Designing a minibinder against a Schlafen AlbA-2 domain-containing protein

The target was a Schlafen AlbA-2 domain-containing protein from a viral metagenome.

Target sequence: MTLFCQEPSEGNIEYKRNLEKFTRVKFEKYSTQLKYRIIEGNGKAIYIIGINDNGNVYGISKETISYTINLVNYISSNIDSYINYILKCKYLNKQFLIFSIVANFDIRTLPFICN

Starting binder: NRLERMASDLSEDEVRALIEQMRAGRGPVAVVEDGVVDLPPEEEARQSAAILAALEAVLRRFQQ

Computed backbone of the complex, before any changes:
Amino acid sequence: MTLFCQEPSEGNIEYKRNLEKFTRVKFEKYSTQLKYRIIEGNGKAIYIIGINDNGNVYGISKETISYTINLVNYISSNIDSYINYILKCKYLNKQFLIFSIVANFDIRTLPFICN
Amino acid sequence: NRLERMASDLSEDEVRALIEQMRAGRGPVAVVEDGVVDLPPEEEARQSAAILAALEAVLRRFQQ
């Protein structure tokens, strides 16, 4: 049973299973992915950790929630953005997090923004 | 408060999807504040109800 639809190819929503084994390569990749979602969302994006690309709940452990929040803060700061709010979510025995991320930059001045 | 901010930030489709998921027993059970991620079950129930009520109120406005 799918919690949300498959992650859309366009728009302001990004899914991640987890941020475990977080590396510099993942940091740069995830920062770039989230930045594009923020641009497509006119300065706001939804970042969901603990969900598969197909929308099924993957889950993160209770013990990693604080670590995950810290990493999302780190990712957001890297792209001049910040966490607006966090929803803790549950499905059966699994947990996942919904983050609202808001840009500190003016999206109208970015080279990838066209009329 | 954060519930009002959260509810006002969502599109109609996002509000509808969250309500559907919460009614099916999956979805938000708390707003995470000040790094507090564990709440007693009774507090989670209260926050879940408050989140659902806020989302339902916002959906009603979209439908009017």
């Amino acid at each position: 049973m799918t919690l949300f639809c498959q992650e859309p190819s366009e728009g302001n929503i990004e899914y991640k299973r987890n941020l475990e084994k977080f590396t510099r390569v993942k940091f740069e990749k995830y920062s770039t992915q989230l930045k594009y979602r923020i641009i497509e969302g006119n300065g706001k994006a939804i970042y969901i950790i603990g969900i598969n690309d197909n929308g099924n709940v993957y889950g993160i452990s209770k013990e990693t929630i604080s670590y995950t929040i810290n990493l999302v803060n780190y990712i957001s700061s890297n792209i001049d953005s910040y966490i607006n709010y966090i929803l803790k979510c549950k499905y059966l025995n699994k947990q996942f997090l919904i983050f609202s991320i808001v840009a500190n930059f003016d999206i109208r001045t970015l080279p990838f923004i066209c009329n | 408060n954060r519930l009002e901010r959260m509810a006002s930030d969502l599109s109609e489709d996002e509000v509808r999807a969250l309500i559907e998921q919460m009614r099916a027993g999956r979805g938000p059970v708390a707003v995470v504040e000040d790094g507090v991620v564990d709440l007693p079950p009774e507090e989670e129930a209260r926050q879940s109800a408050a989140i659902l009520a806020a989302l339902e109120a916002v959906l009603r406005r979209f439908q009017q």

Every structure and binding outcome here was computed rather than measured.

The first trial changed G27Y in the binder's strand, and computed binding went down. Glycine had paired its backbone with target K90. Tyrosine lay against target L3, Y91 and F96 but lost that pairing, which the added surface apparently could not repay. The starting binder remained the template.

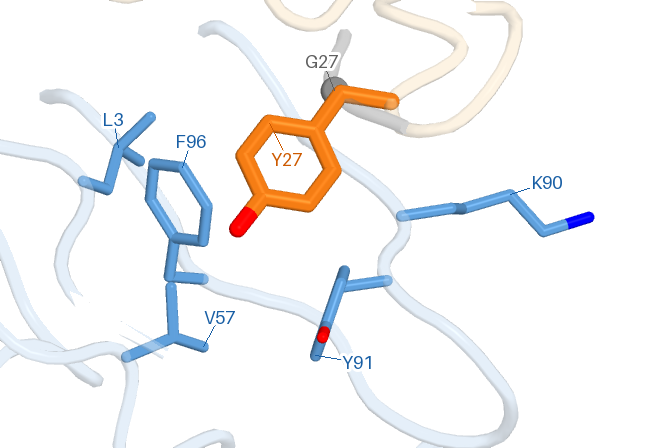
G27Y (old side chain gray, new orange) near target L3, K90, Y91 and F96 (blue), with the old binder laid onto the new pose. These views use one predicted model apiece and draw its polar contacts as dashes; the discussion ignores those that don't recur across predictions.

With V29R, the modelled interaction got much weaker. Valine had rested against target K88 and K90, hydrogen-bonded to the K88 backbone. The arginine variant had no reliable placement, perhaps because it put positive charge beside those lysines.

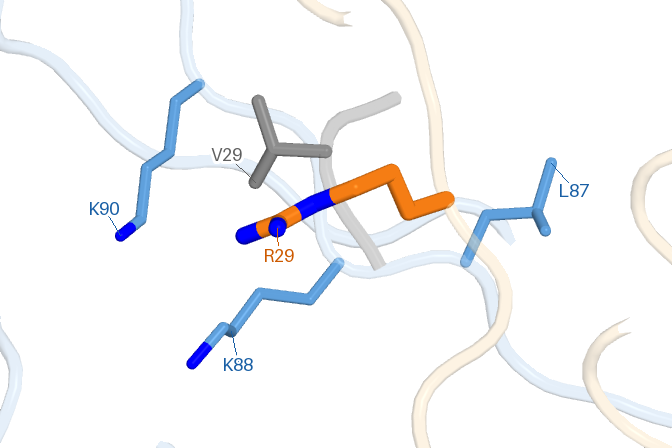
V29R with target L87, K88 and K90.

G27A came out ahead in the prediction and became the template. Alanine gave up the backbone bond to target K90 and only grazed K90 and Y91. The binder shifted, however, bringing its D9, L10 and D13 against target I46, I98 and C5, respectively. The benefit probably came from this reseating more than from the methyl group's own contacts.

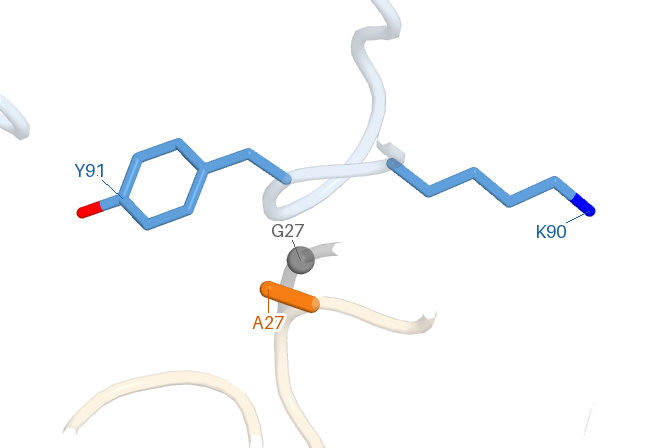
G27A near target K90 and Y91, with the old binder laid onto the new pose.

Next came E14I in the second helix, and computed binding went up. Glutamate had touched target F4 and I13 and hydrogen-bonded to Y15. Isoleucine kept only the nonpolar contacts, suggesting that this patch suited a hydrocarbon better than a charge. The change joined the template.

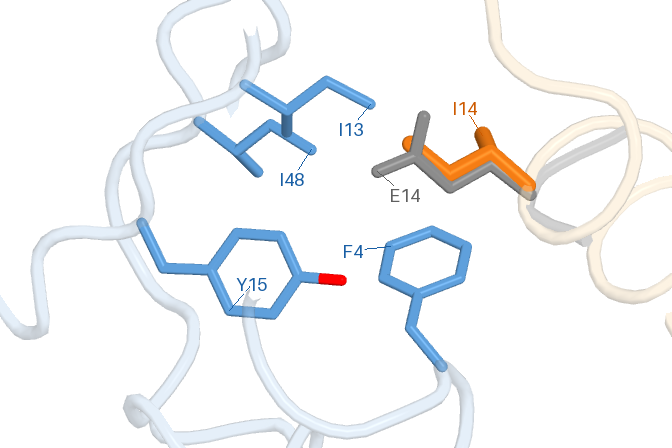
E14I with target F4, I13, Y15 and I48.

L10M, in a binder loop, made the modelled interaction weaker. Both side chains leaned on target I46, but neighboring binder D9 lost its hydrogen bond and packing with target Y85. The longer methionine may have disturbed that arrangement.

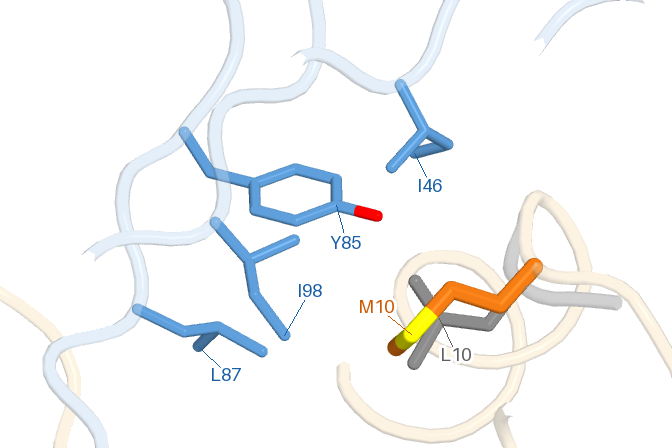
L10M with target I46, Y85, L87 and I98.

A27K came out far behind in the prediction. Lysine made firmer contact with target Y91 than alanine had, but binder R26 lost its backbone bond to target L92, and binder A17 left target L3. As with tyrosine, extra bulk here seemed to cost backbone pairing.

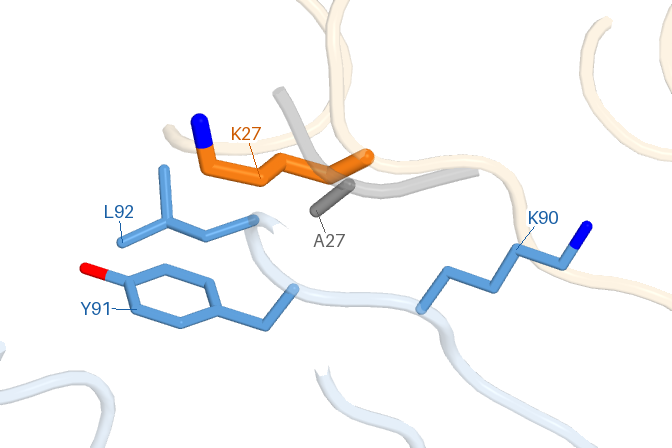
A27K with target K90, Y91 and L92.

One trial combined I14S, A17V and Q21Y in the second helix, and computed binding went down. Serine kept target F4 but lost I13, while valine retained alanine's partners, L3 and F4. Tyrosine traded target L3 for T2, V57 and F96, still touching Y91. Binder R26 also came away from target L92. No single change could be blamed.

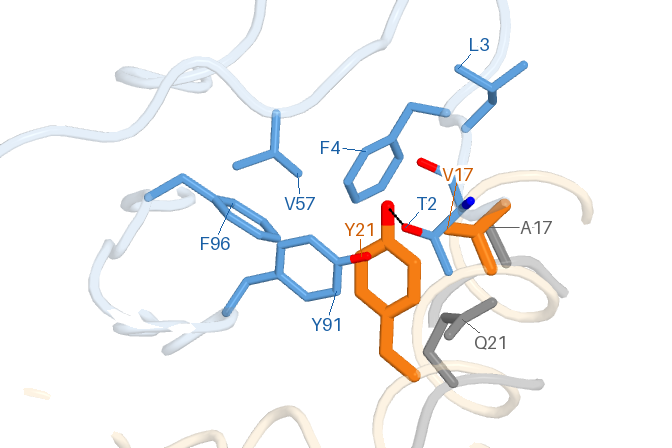
Q21Y and A17V with target T2, L3, F4, V57, Y91 and F96.

V32Y left computed binding about level, so the template kept valine. Both versions of this loop residue paired with the backbone of target I86. Tyrosine exchanged target K88 for the helix residues I65 and I69, but binder V37 lost I65, so gains and losses may have cancelled.

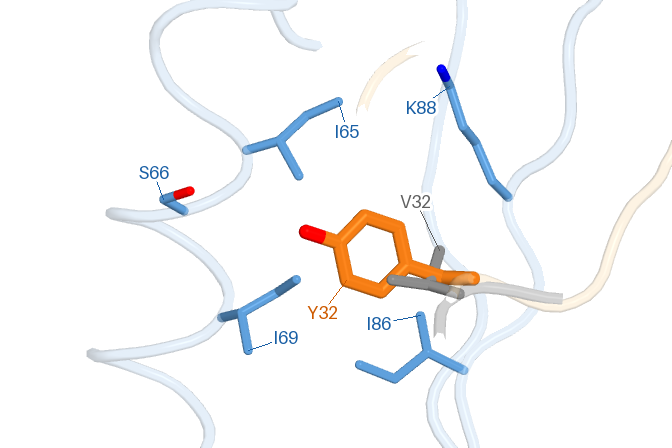
V32Y with target I65, I69, I86 and K88.

Together, A27L, A30T and L52F made the modelled interaction much weaker. Binder A27 had brushed target K90 and Y91, A30 had paired with the K88 backbone, and L52, in the third helix, had no consistent partner. The variant could not be placed reliably. Bulk at position 27 was a plausible cause, though it was not isolated.

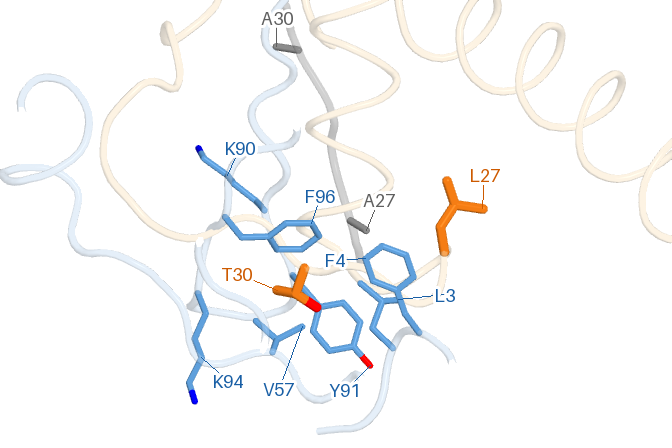
A30T and A27L near target K90, Y91 and F96, with the variant laid onto the earlier design's pose.

Computed binding went down with R26Y. In the loop before the binder's strand, arginine had rested on target L92 and bonded to its backbone. Tyrosine made no lasting contact, perhaps because its rigid ring could not settle as the flexible arginine had.

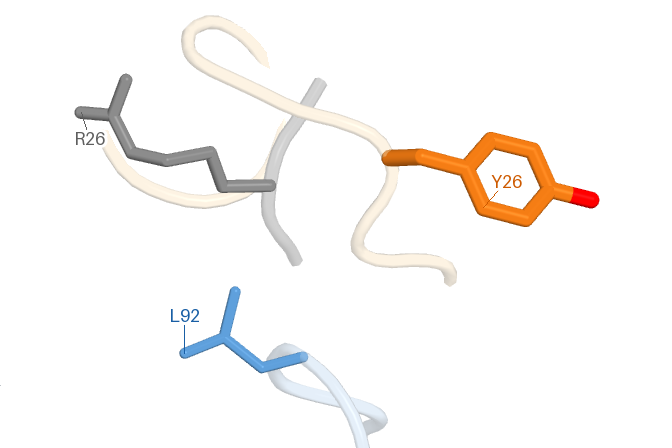
R26Y with target L92.

The combination of A17P, L18E and E44D came out far behind in the prediction, with no dependable bound structure. Binder A17 and L18 had covered target F4, and E44 had formed a salt bridge with target K90. Proline could have bent the helix, glutamate put charge on a nonpolar patch, and aspartate shortened the reach to lysine. Any of these might have mattered.

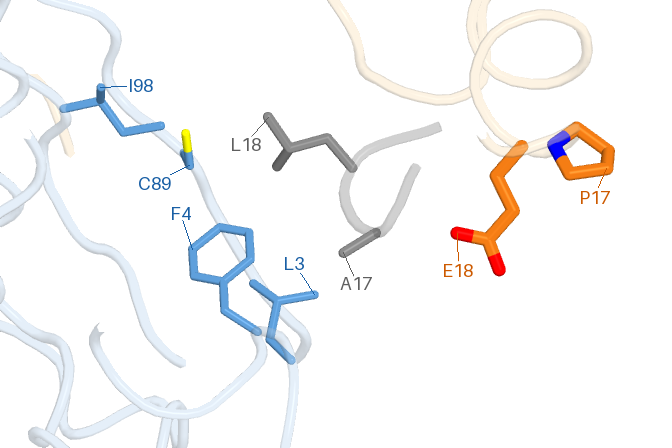
L18E and A17P near target L3, F4, C89 and I98, with the variant laid onto the earlier design's pose.

When L10N, A17I and A27V were made together, the modelled interaction got much weaker. Asparagine only skimmed target I46, where leucine had packed. Isoleucine kept target L3 and F4, and valine reached C89, Y91 and F96. Binder L18 left target F4, and D9 lost its hydrogen bond to target Y85. Polarity at position 10 and bulk at 27 were both suspects.

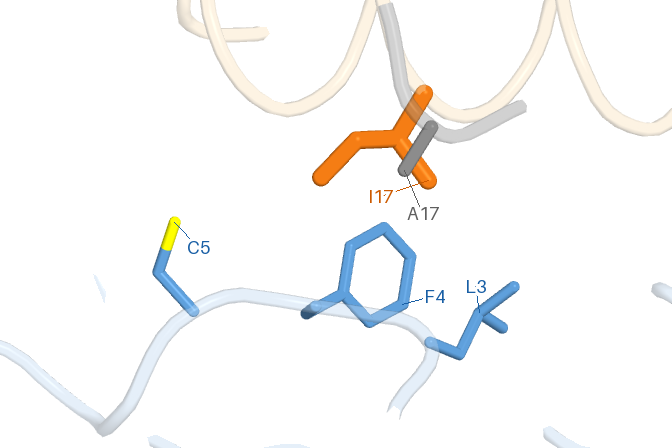
A17I with target L3, F4 and C5.

D13L, in the second helix, sent computed binding down. Leucine touched target C5 just as aspartate had, while binder R26 lost its packing against target L92. The local contacts did not explain the drop.

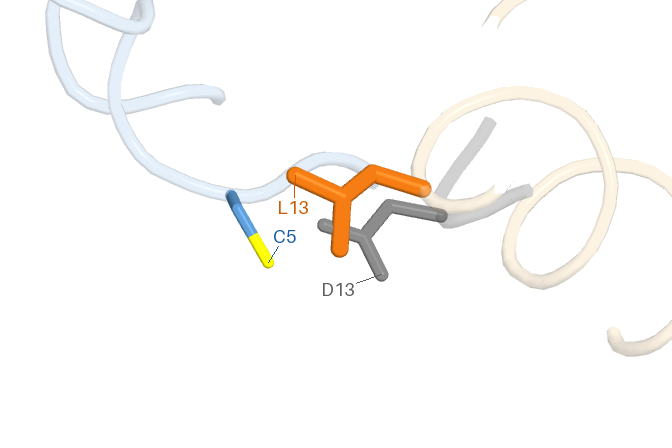
D13L with target C5.

D9Q, in the first helix, finished about even in the prediction and was not kept. Aspartate had formed a salt bridge with target K44 and a hydrogen bond with Y85. Glutamine bonded to target N84 and S100 instead, apparently a fair exchange.

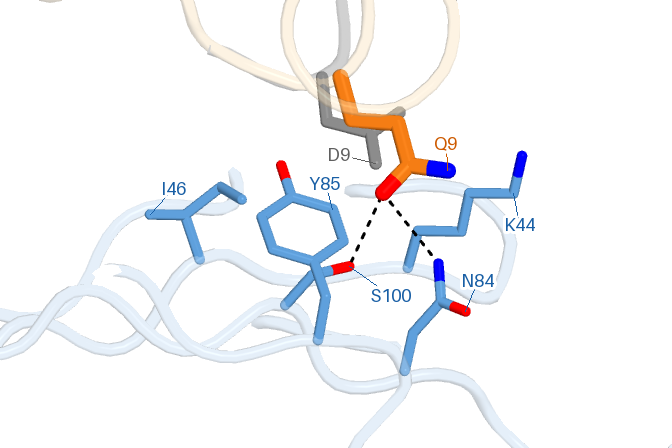
D9Q with target K44, N84, Y85 and S100.

With L18V, computed binding went down sharply. Valine still touched target F4, but binder D9 lost its bond to target Y85 and binder R26 lost hold of target L92. Shorter and less suited to a helix, valine may have altered how the whole binder sat.

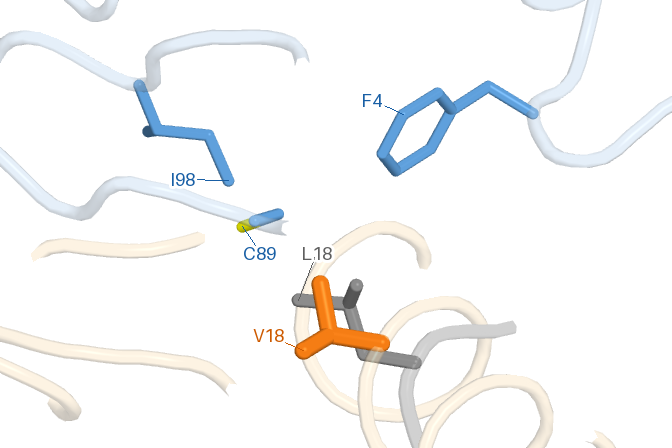
L18V with target F4, C89 and I98.

P28R, V29I and A30H together made the modelled interaction stronger and entered the template. The strand had by then slipped from its starting register, so binder position 28 paired with the backbone of target K90, and position 29 faced L87 and C89. Arginine and isoleucine preserved those contacts. Histidine kept alanine's backbone bond to target K88 and added packing against it. Fuller packing or the removal of proline from the strand could have helped, but the changes were not separated.

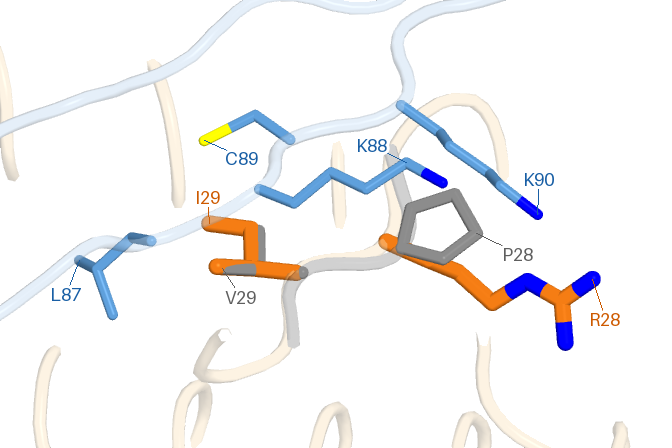
V29I and P28R with target L87, K88, C89 and K90.

That design was the best overall, carrying E14I, G27A, P28R, V29I and A30H. It came out far ahead of the start in the prediction, with a confidently modelled interface.

Final binder: NRLERMASDLSEDIVRALIEQMRAGRARIHVVEDGVVDLPPEEEARQSAAILAALEAVLRRFQQ

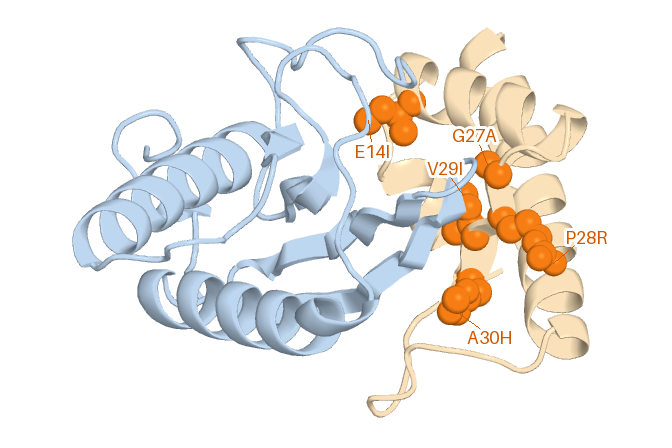
The final complex, with the target pale blue, the binder pale orange and side chains that differ from the start as orange spheres.

The predictions favored a binder that ran alongside the target's strand, with binder positions 26, 28, 30 and 32 bonding to the backbone of target L92, K90, K88 and I86, respectively. Arginine did better than tyrosine at 26. Position 27 favored alanine, and every design with something larger there fell behind. Position 29 suited a branched hydrocarbon against target L87 and C89, while arginine fared badly in the starting register. Position 32 accepted valine or tyrosine.

The predictions also favored nonpolar cover for target L3, F4 and I13 from binder I14, A17 and L18, with leucine at 10 against target I46. Binder position 9 worked with either aspartate or glutamine. Acidic binder D38 and E44 met target K88 and K90, though neither was tested alone. The changes to avoid were bulk at 27, shortening L18 and those that loosened the backbone pairing, since extra side-chain contact alone did not reliably raise computed binding.